Substitutions in a Nanobody Designed Against a NIL Domain-Containing Protein

The target is a NIL domain-containing protein from an unclassified Sphingopyxis, and the sequence used may represent one domain of it.

Target sequence: MTRQFRIVAYPDPQTLPRIIGVFAQRSLIPATLAARLCDGMVQIEVGFDDLDPATAAIVTAKLHEAVLVASARCDVIENAEDGCGAPATPTAAAA

The binder is a 117-residue nanobody (VHH), starting as: QVQLQESGGGLVQPGGSLRLSCAASGSTSGINAMGWYRQAPGKQRELVAAINRRGSTDYADSVKGRFTISRDNAKNTVYLQMNSLKPEDTAVYYCTAVLKTEPTPYWGQGTQVTVSS

Backbone model:
């Protein structure tokens, strides 16, 4: 089951190190990681191919404690890439 | 929806002080993070200070020791005390608020701070 953390954070040089540290402190290795500066905030997505719900809840709570994290949630993603697997099929076909 | 009302901007001499306020209203339950950004003419908007619901704070290096962010959770209000102001602090200051689980930040309309001798 693929889980994706979706994080909105303040743009500070320590933002990415602090956020990644939350996962590293629990010995978690992301399958995917993306970050973008968008309209004054850093939008961060961290994906895992197989993460148990209890650990996901603990990490989400830890993210909410960080001052540079403005918002965080963990979603269950269907048809997502499995990191190194085949990309998800686009739904850009005609209406 | 969250509405942000900023106040406290103005003209001040170098070395002076100002206190900015930003009150949130509307659907304010779940606001986790509040903060201040600024944008000077010709520059990118930059983070000045942030504070979470638990009172933890972060500051841009350029304002550390001179600016203090604080919040009143009961009033959903964030403050920025600006001391030892310099001409390079001249900017429009924007308040932000972000709900704990929603990705969309809310922005105030900005208040002008001008530091001029």
């Amino acid at each position: 089951m693929t889980r994706q953390f979706r994080i909105v954070a303040y743009p500070d040089p320590q933002t990415l190190p602090r956020i990644i540290g939350v996962f590293a402190q629990r010995s978690l290795i992301p399958a995917t990681l993306a970050a973008r500066l968008c309209d004054g905030m850093v939008q961060i997505e961290v994906g895992f191919d197989d993460l148990d719900p209890a650990t996901a809840a603990i990490v989400t709570a830890k993210l909410h404690e960080a001052v540079l994290v403005a918002s965080a949630r963990c979603d269950v993603i269907e048809n997502a890439e499995d990191g190194c697997g085949a990309p998800a099929t686009p739904t850009a076909a005609a209406a | 929806q969250v509405q942000l009302q900023e106040s406290g901007g103005g003209l001040v001499q170098p070395g002076g002080s100002l206190r900015l306020s930003c009150a949130a209203s509307g659907s304010t339950s779940g606001i986790n993070a509040m903060g201040w950004y600024r944008q000077a003419p010709g520059k990118q908007r930059e983070l000045v200070a942030a504070i979470n619901r638990r009172g933890s704070t972060d500051y841009a290096d350029s304002v550390k020791g001179r600016f203090t962010i604080s919040r009143d959770n009961a009033k959903n209000t964030v403050y920025l005390q600006m001391n030892s102001l310099k001409p390079e602090d001249t900017a429009v200051y924007y308040c932000t608020a972000v709900l704990k689980t929603e990705p969309t930040p809310y922005w105030g309309q900005g208040t002008q701070v001008t530091v001029s001798s």

Both chains are numbered sequentially, without an antibody numbering scheme. The site on the target includes a loop bearing Tyr10, Pro11 and Asp12, helical His64 and Glu65, a second loop bearing Val67 and Leu68, and strand residues Met41, Ala70 and Ser71. The nanobody meets it with all three complementarity-determining regions (CDRs) and framework residues Tyr37 and Leu47. All structures and binding changes here are computed predictions, not measurements.

Step 1. Following P103L, predicted binding is enhanced over the starting design. In CDR3, Pro103 only grazes the target, whereas leucine packs against target strand residues Arg6, Val8 and Arg73. Its longer reach probably lets it bury nonpolar surface against the valine and the arginine stems, although two backbone hydrogen bonds to target Ser71 are lost elsewhere. The variant becomes the current lead.

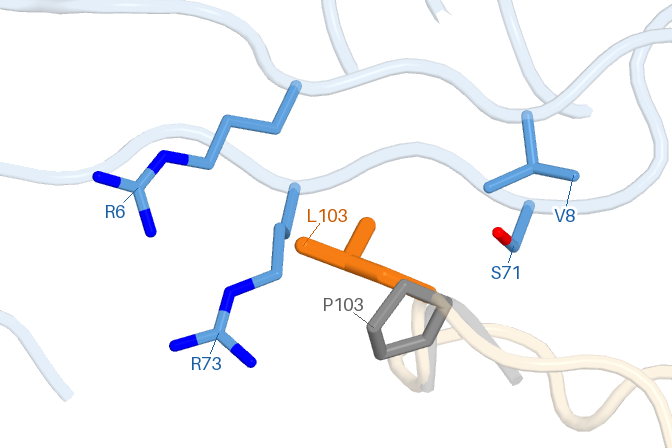
P103L near target Arg6, Val8 and Arg73, with the old side chain gray, the new one orange and target residues blue. Throughout, dashed lines are the polar contacts of just the one model drawn; the discussion ignores those that don't recur across predictions.

Step 2. The prediction for N32R places it far below the current lead. In CDR1, Asn32 hydrogen-bonds to the backbone of target Ala70. Arginine may be too long for this spot, but the variant cannot be reliably positioned on the target, so the cause is uncertain. Asn32 stays.

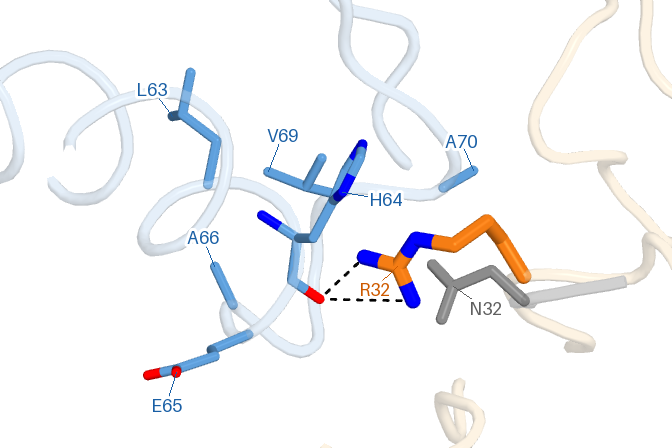
N32R beside target His64, Glu65, Val69 and Ala70.

Step 3. With T101Y, the nanobody is predicted to rank above the current lead. Thr101 in CDR3 scarcely reaches target Arg73. Tyrosine rests against target His64 and Ala95, and the backbones of binder residues 99 and 101 gain hydrogen bonds to target Ser71. The ring plausibly covers surface that threonine cannot. T101Y is carried forward.

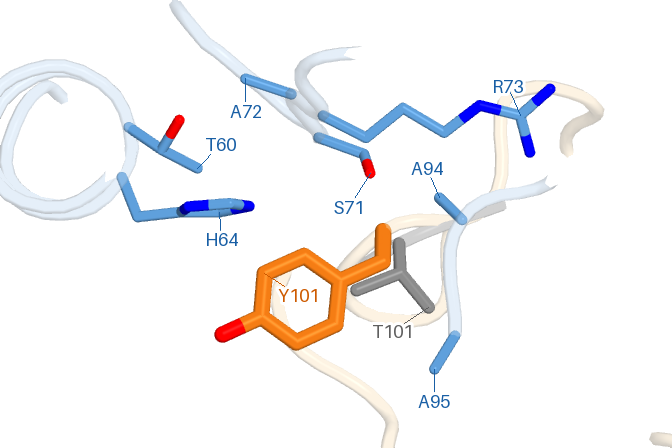
T101Y with target His64, Ser71, Arg73 and Ala95.

Step 4. For L103P, we expect binding to be much weaker than the current lead's. Restoring proline gives up the packing against target Arg6, Val8 and Arg73. Neighboring binder residues gain backbone hydrogen bonds on balance, but these apparently cannot replace the side-chain contact, which supports the reading of step 1. Leu103 is retained.

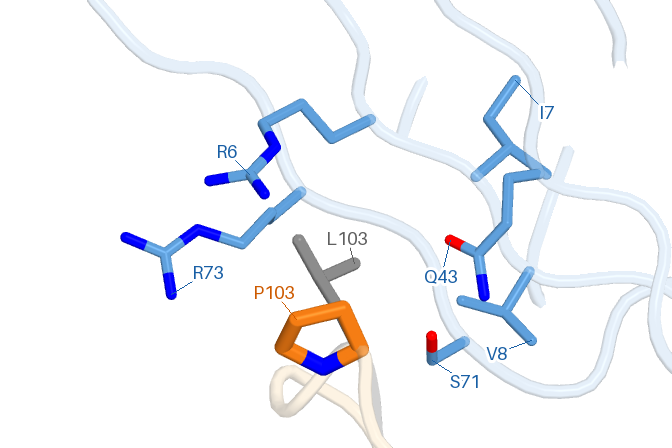
L103P near target Arg6, Val8, Gln43 and Arg73.

Step 5. Following I51W, the modelled complex shows impaired binding. Ile51 in CDR2 only brushes target Val67, and tryptophan only brushes target Tyr10. Elsewhere, new backbone hydrogen bonds appear while binder Asp58 loses its packing against target Val67. These mixed changes do not clearly explain the decline. Ile51 stays.

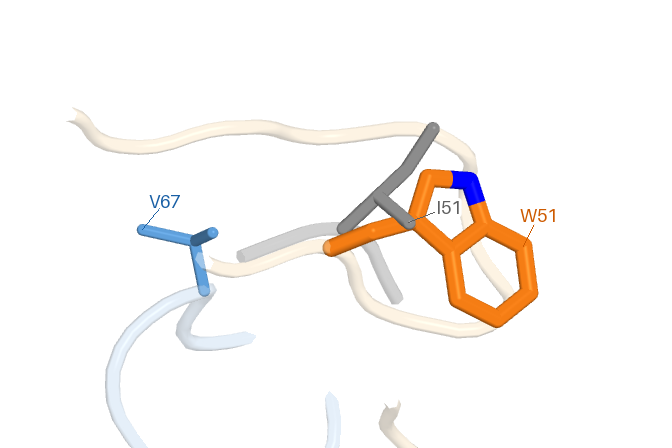
I51W beside target Val67.

Step 6. In the computed complex, D58Y binds more favorably than the current lead. Asp58 in CDR2 lies against target Val67 and Leu68 but holds its negative charge near target Asp12. Tyrosine keeps the nonpolar contacts and both touches and hydrogen-bonds to that aspartate. Relief of repulsion and the added contact may each contribute. D58Y joins the lead.

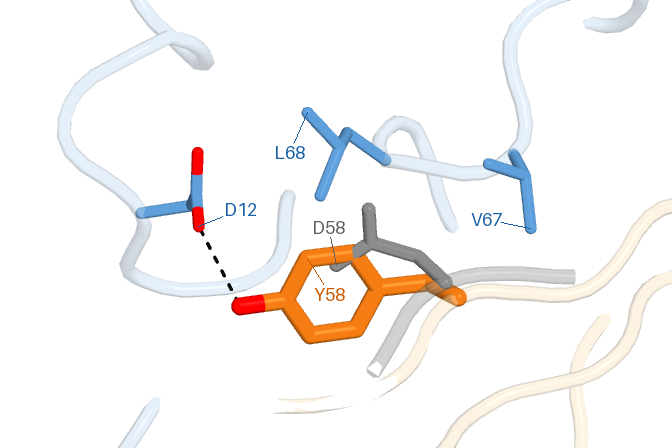
D58Y with target Asp12, Val67 and Leu68.

Step 7. Following A33I+L103W, predicted binding is greatly reduced. In CDR1, Ile33 adds target Leu68 to alanine's contacts with target Tyr10 and Ala70. Binder Trp103 keeps target Arg6 and Val8 but trades Arg73 for packing and a hydrogen bond with Gln43. Other contacts rearrange, including binder Asn32's hydrogen bond, which moves from target Ala70 to His64. Added bulk may disturb the fit, but this step cannot apportion the loss. Neither substitution is kept.

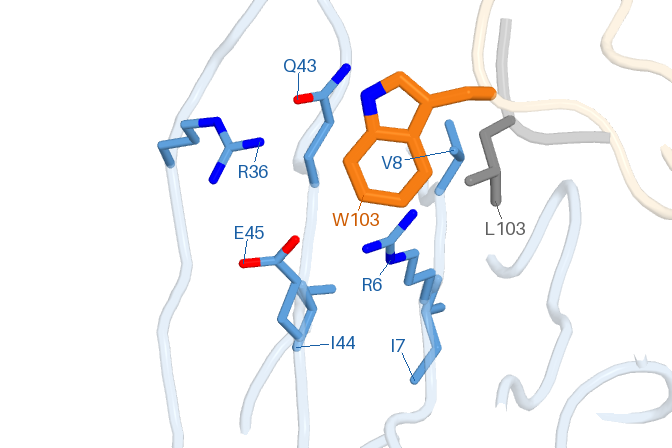
L103W near target Arg6, Val8 and Gln43.

Step 8. The prediction for N52D+V98Y places it above the current lead. Asn52 in CDR2 makes only marginal contact, whereas aspartate hydrogen-bonds to the backbone of target Leu68. In CDR3, Val98 meets only target Ala70, while tyrosine also covers Val8 and Met41, a nonpolar patch suited to a ring. The nanobody shifts, its Tyr37 leaving target Tyr10 and Gly40 for Asp39, and its Asn32 gaining a hydrogen bond to the backbone of target Val69. Neither substitution can be credited alone, and both are carried forward.

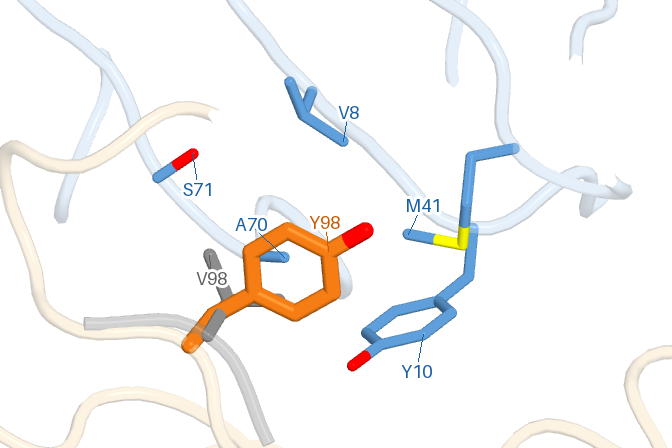
V98Y with target Val8, Met41 and Ala70.

Step 9. With Y101F, the nanobody is expected to rank alongside the current lead. Binder Tyr101 now lies against target His64 and Arg73. Phenylalanine does the same and adds a backbone hydrogen bond to that arginine, suggesting that the ring matters and the hydroxyl is dispensable. The lead keeps Tyr101.

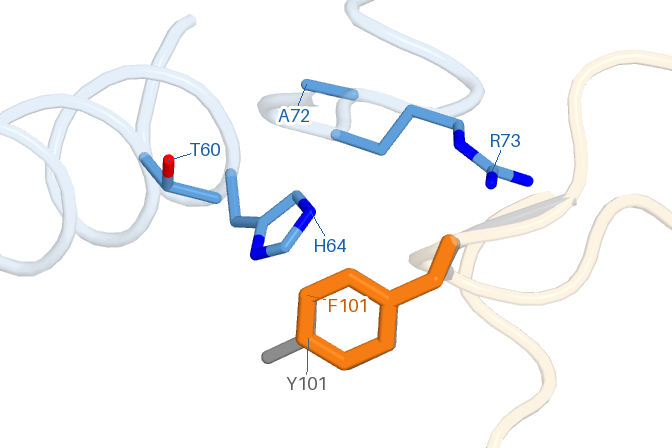
Y101F beside target Thr60, His64, Ala72 and Arg73.

Step 10. For R54N, we expect binding on par with the current lead's. Arg54 in CDR2 rests against target Glu65, while asparagine hydrogen-bonds to that residue's backbone. One contact seems to offset the other, so a positive charge appears unnecessary despite the acidic neighbor. Arg54 remains.

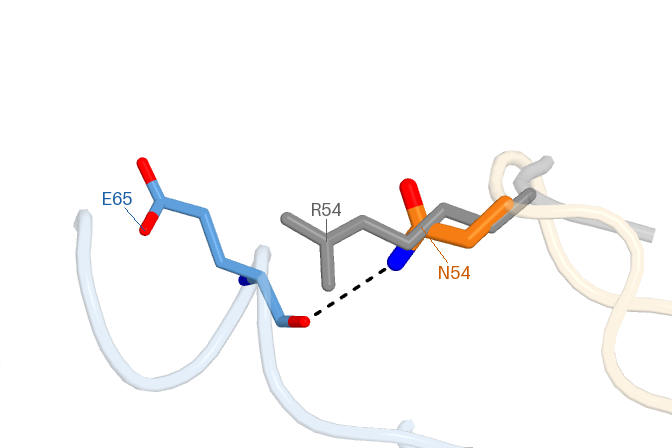
R54N next to target Glu65.

Step 11. Following L99Q, the modelled complex shows essentially unchanged binding. Leu99 in CDR3 only skims target Ala70 and Ser71. Glutamine makes a backbone hydrogen bond to the serine, while binder Arg54 loses its packing against target Glu65. The side chain at position 99 seems to contribute little, and leucine stays.

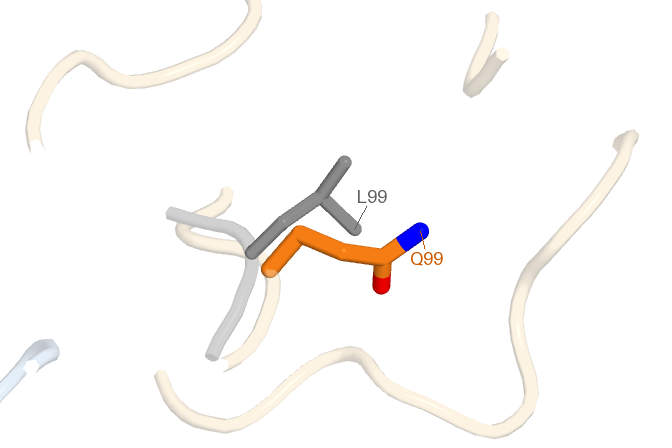
L99Q, with no target residue close enough to be drawn.

Step 12. In the computed complex, A33F binds far less favorably than the current lead. Binder Ala33 sits against target Tyr10 and Ala70. Phenylalanine keeps both and adds target Val69, but binder Asp52, Ser56 and Tyr58 all lose their interactions with target Leu68. The ring probably wedges CDR2 away from this loop, so a local gain costs contact elsewhere. Ala33 is retained.

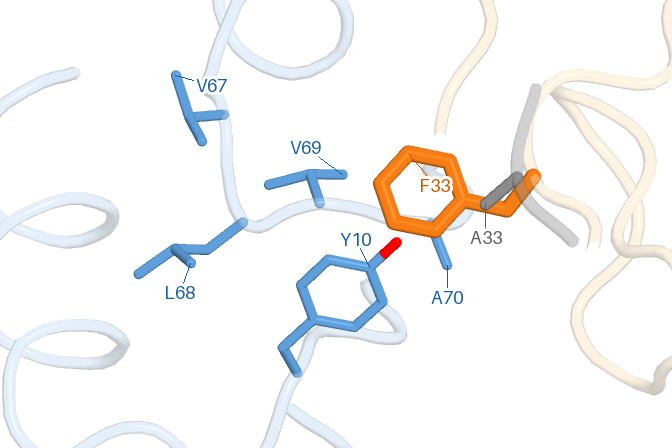
A33F among target Tyr10, Leu68, Val69 and Ala70.

Step 13. Following D52V+L103M, predicted binding is about the same. Binder Val52 replaces the hydrogen bond to target Leu68 with packing against that leucine and Tyr10. Binder Ser56 gains a hydrogen bond to the same leucine's backbone, while binder Tyr58 loses its packing there. In CDR3, Met103 keeps its predecessor's contacts and adds target Ser71 and Ala72. Both substitutions may be tolerated, or their effects may cancel. Neither is adopted.

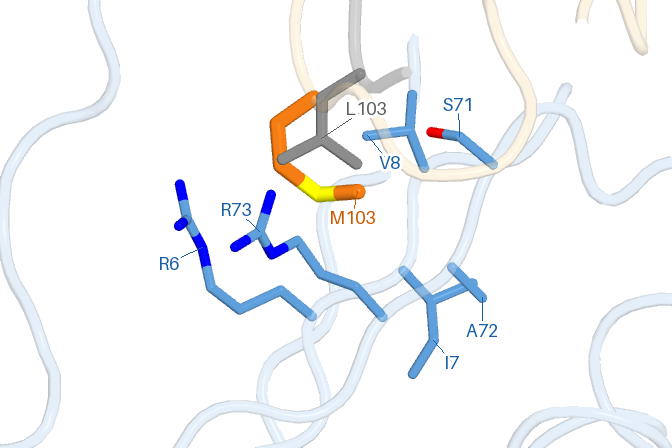
L103M with target Arg6, Val8, Ser71, Ala72 and Arg73.

Step 14. The prediction for N32Q+Y58F places it level with the current lead. Binder Asn32 hydrogen-bonds to the target backbone at Val69 and Ala70; glutamine does so at His64 and Val69, while touching His64 and Ala70. Binder Tyr58 by now lacks its bond to target Asp12, and either ring lies against target Tyr10, Pro11 and Leu68. Conserving the amide and the ring plausibly explains the tie. The lead is unchanged.

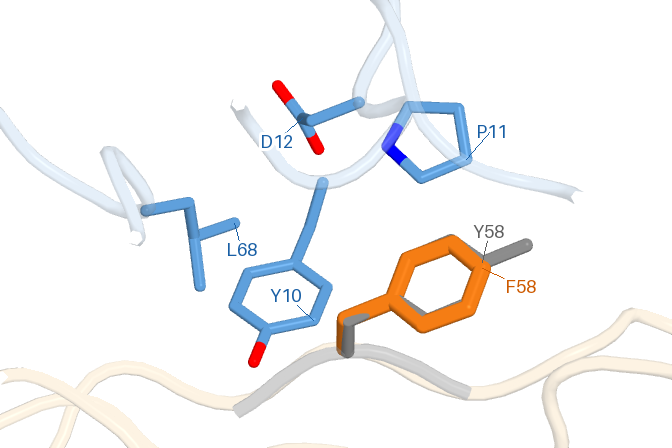
Y58F near target Tyr10, Pro11, Asp12 and Leu68.

Step 15. With T57F, the nanobody is predicted to rank alongside the current lead. Thr57 in CDR2 has only glancing contact with target Leu68, and phenylalanine gains nothing more, so the larger side chain probably lies outside the interface. Thr57 stays.

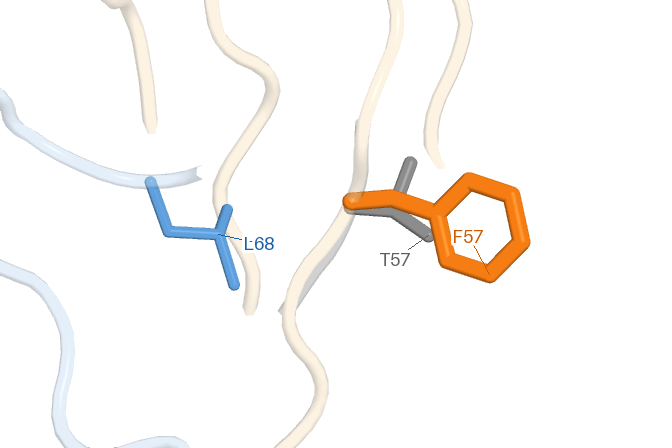
T57F beside target Leu68.

Step 16. For A33I alone, we expect weaker binding than the current lead's. Isoleucine keeps alanine's contacts with target Tyr10 and Ala70 and reaches Leu68, but binder Ser56 loses its packing against that leucine. This resembles a milder form of the crowding inferred for phenylalanine, and suggests that A33I contributes to the loss in step 7. Ala33 remains.

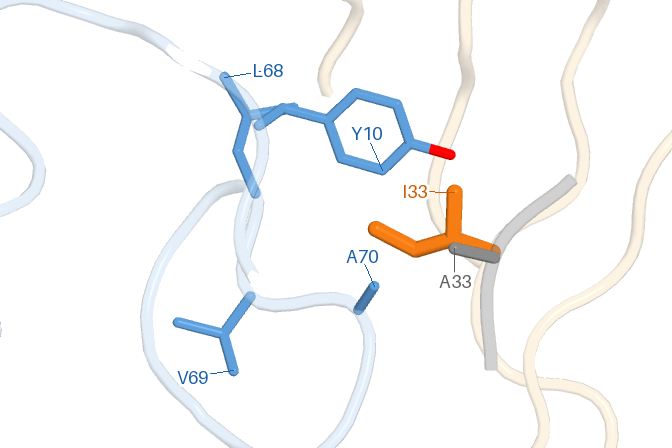
A33I among target Tyr10, Leu68, Val69 and Ala70.

Step 17. Following T57D, the modelled complex shows little change in binding. Aspartate, like threonine, hardly meets target Leu68. Tolerance of both a charge and an aromatic ring is consistent with a position that contributes little to the interface. T57D is not adopted.

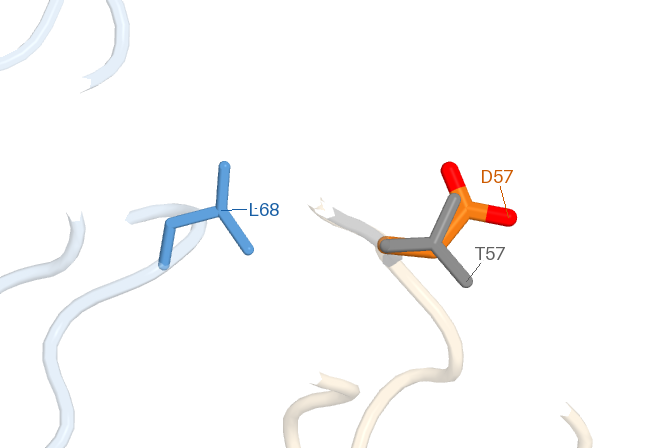
T57D beside target Leu68.

The best design is the lead established in step 8, carrying N52D+D58Y+V98Y+T101Y+P103L. It is predicted to bind far better than the starting nanobody, and its interface is modelled with confidence.

Final sequence: QVQLQESGGGLVQPGGSLRLSCAASGSTSGINAMGWYRQAPGKQRELVAAIDRRGSTYYADSVKGRFTISRDNAKNTVYLQMNSLKPEDTAVYYCTAYLKYELTPYWGQGTQVTVSS

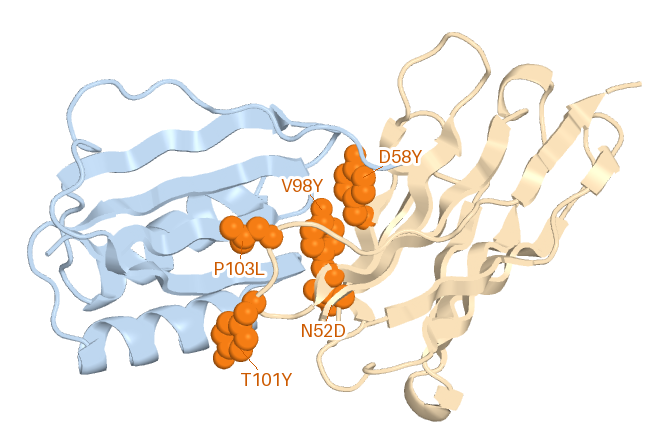
The final complex, with the target pale blue, the binder pale orange and side chains that differ from the start as orange spheres.

The predictions favor a CDR3 that covers the target's strands and adjoining helix with substantial side chains. Binder position 103 suits leucine against target Arg6, Val8 and Arg73, with methionine tolerated in a paired substitution. Position 101 suits tyrosine or phenylalanine against target His64 and Arg73. Binder Tyr98 covers target Val8, Met41 and Ala70, although its benefit is seen only together with N52D. Backbone hydrogen bonds from binder Lys100 and Glu102 accompany this packing.

Against the target's loops, the predictions favor an uncharged aromatic ring at binder position 58, near target Tyr10, Pro11 and Leu68, a small alanine at 33, and an amide at 32 that can hydrogen-bond to the target backbone. Binder positions 54, 57 and 99 tolerate the alternatives tried. The choices they disfavor are arginine at 32, tryptophan at 51, aspartate at 58, proline at 103, and bulky side chains at 33, which appear to cost CDR2 contact with target Leu68.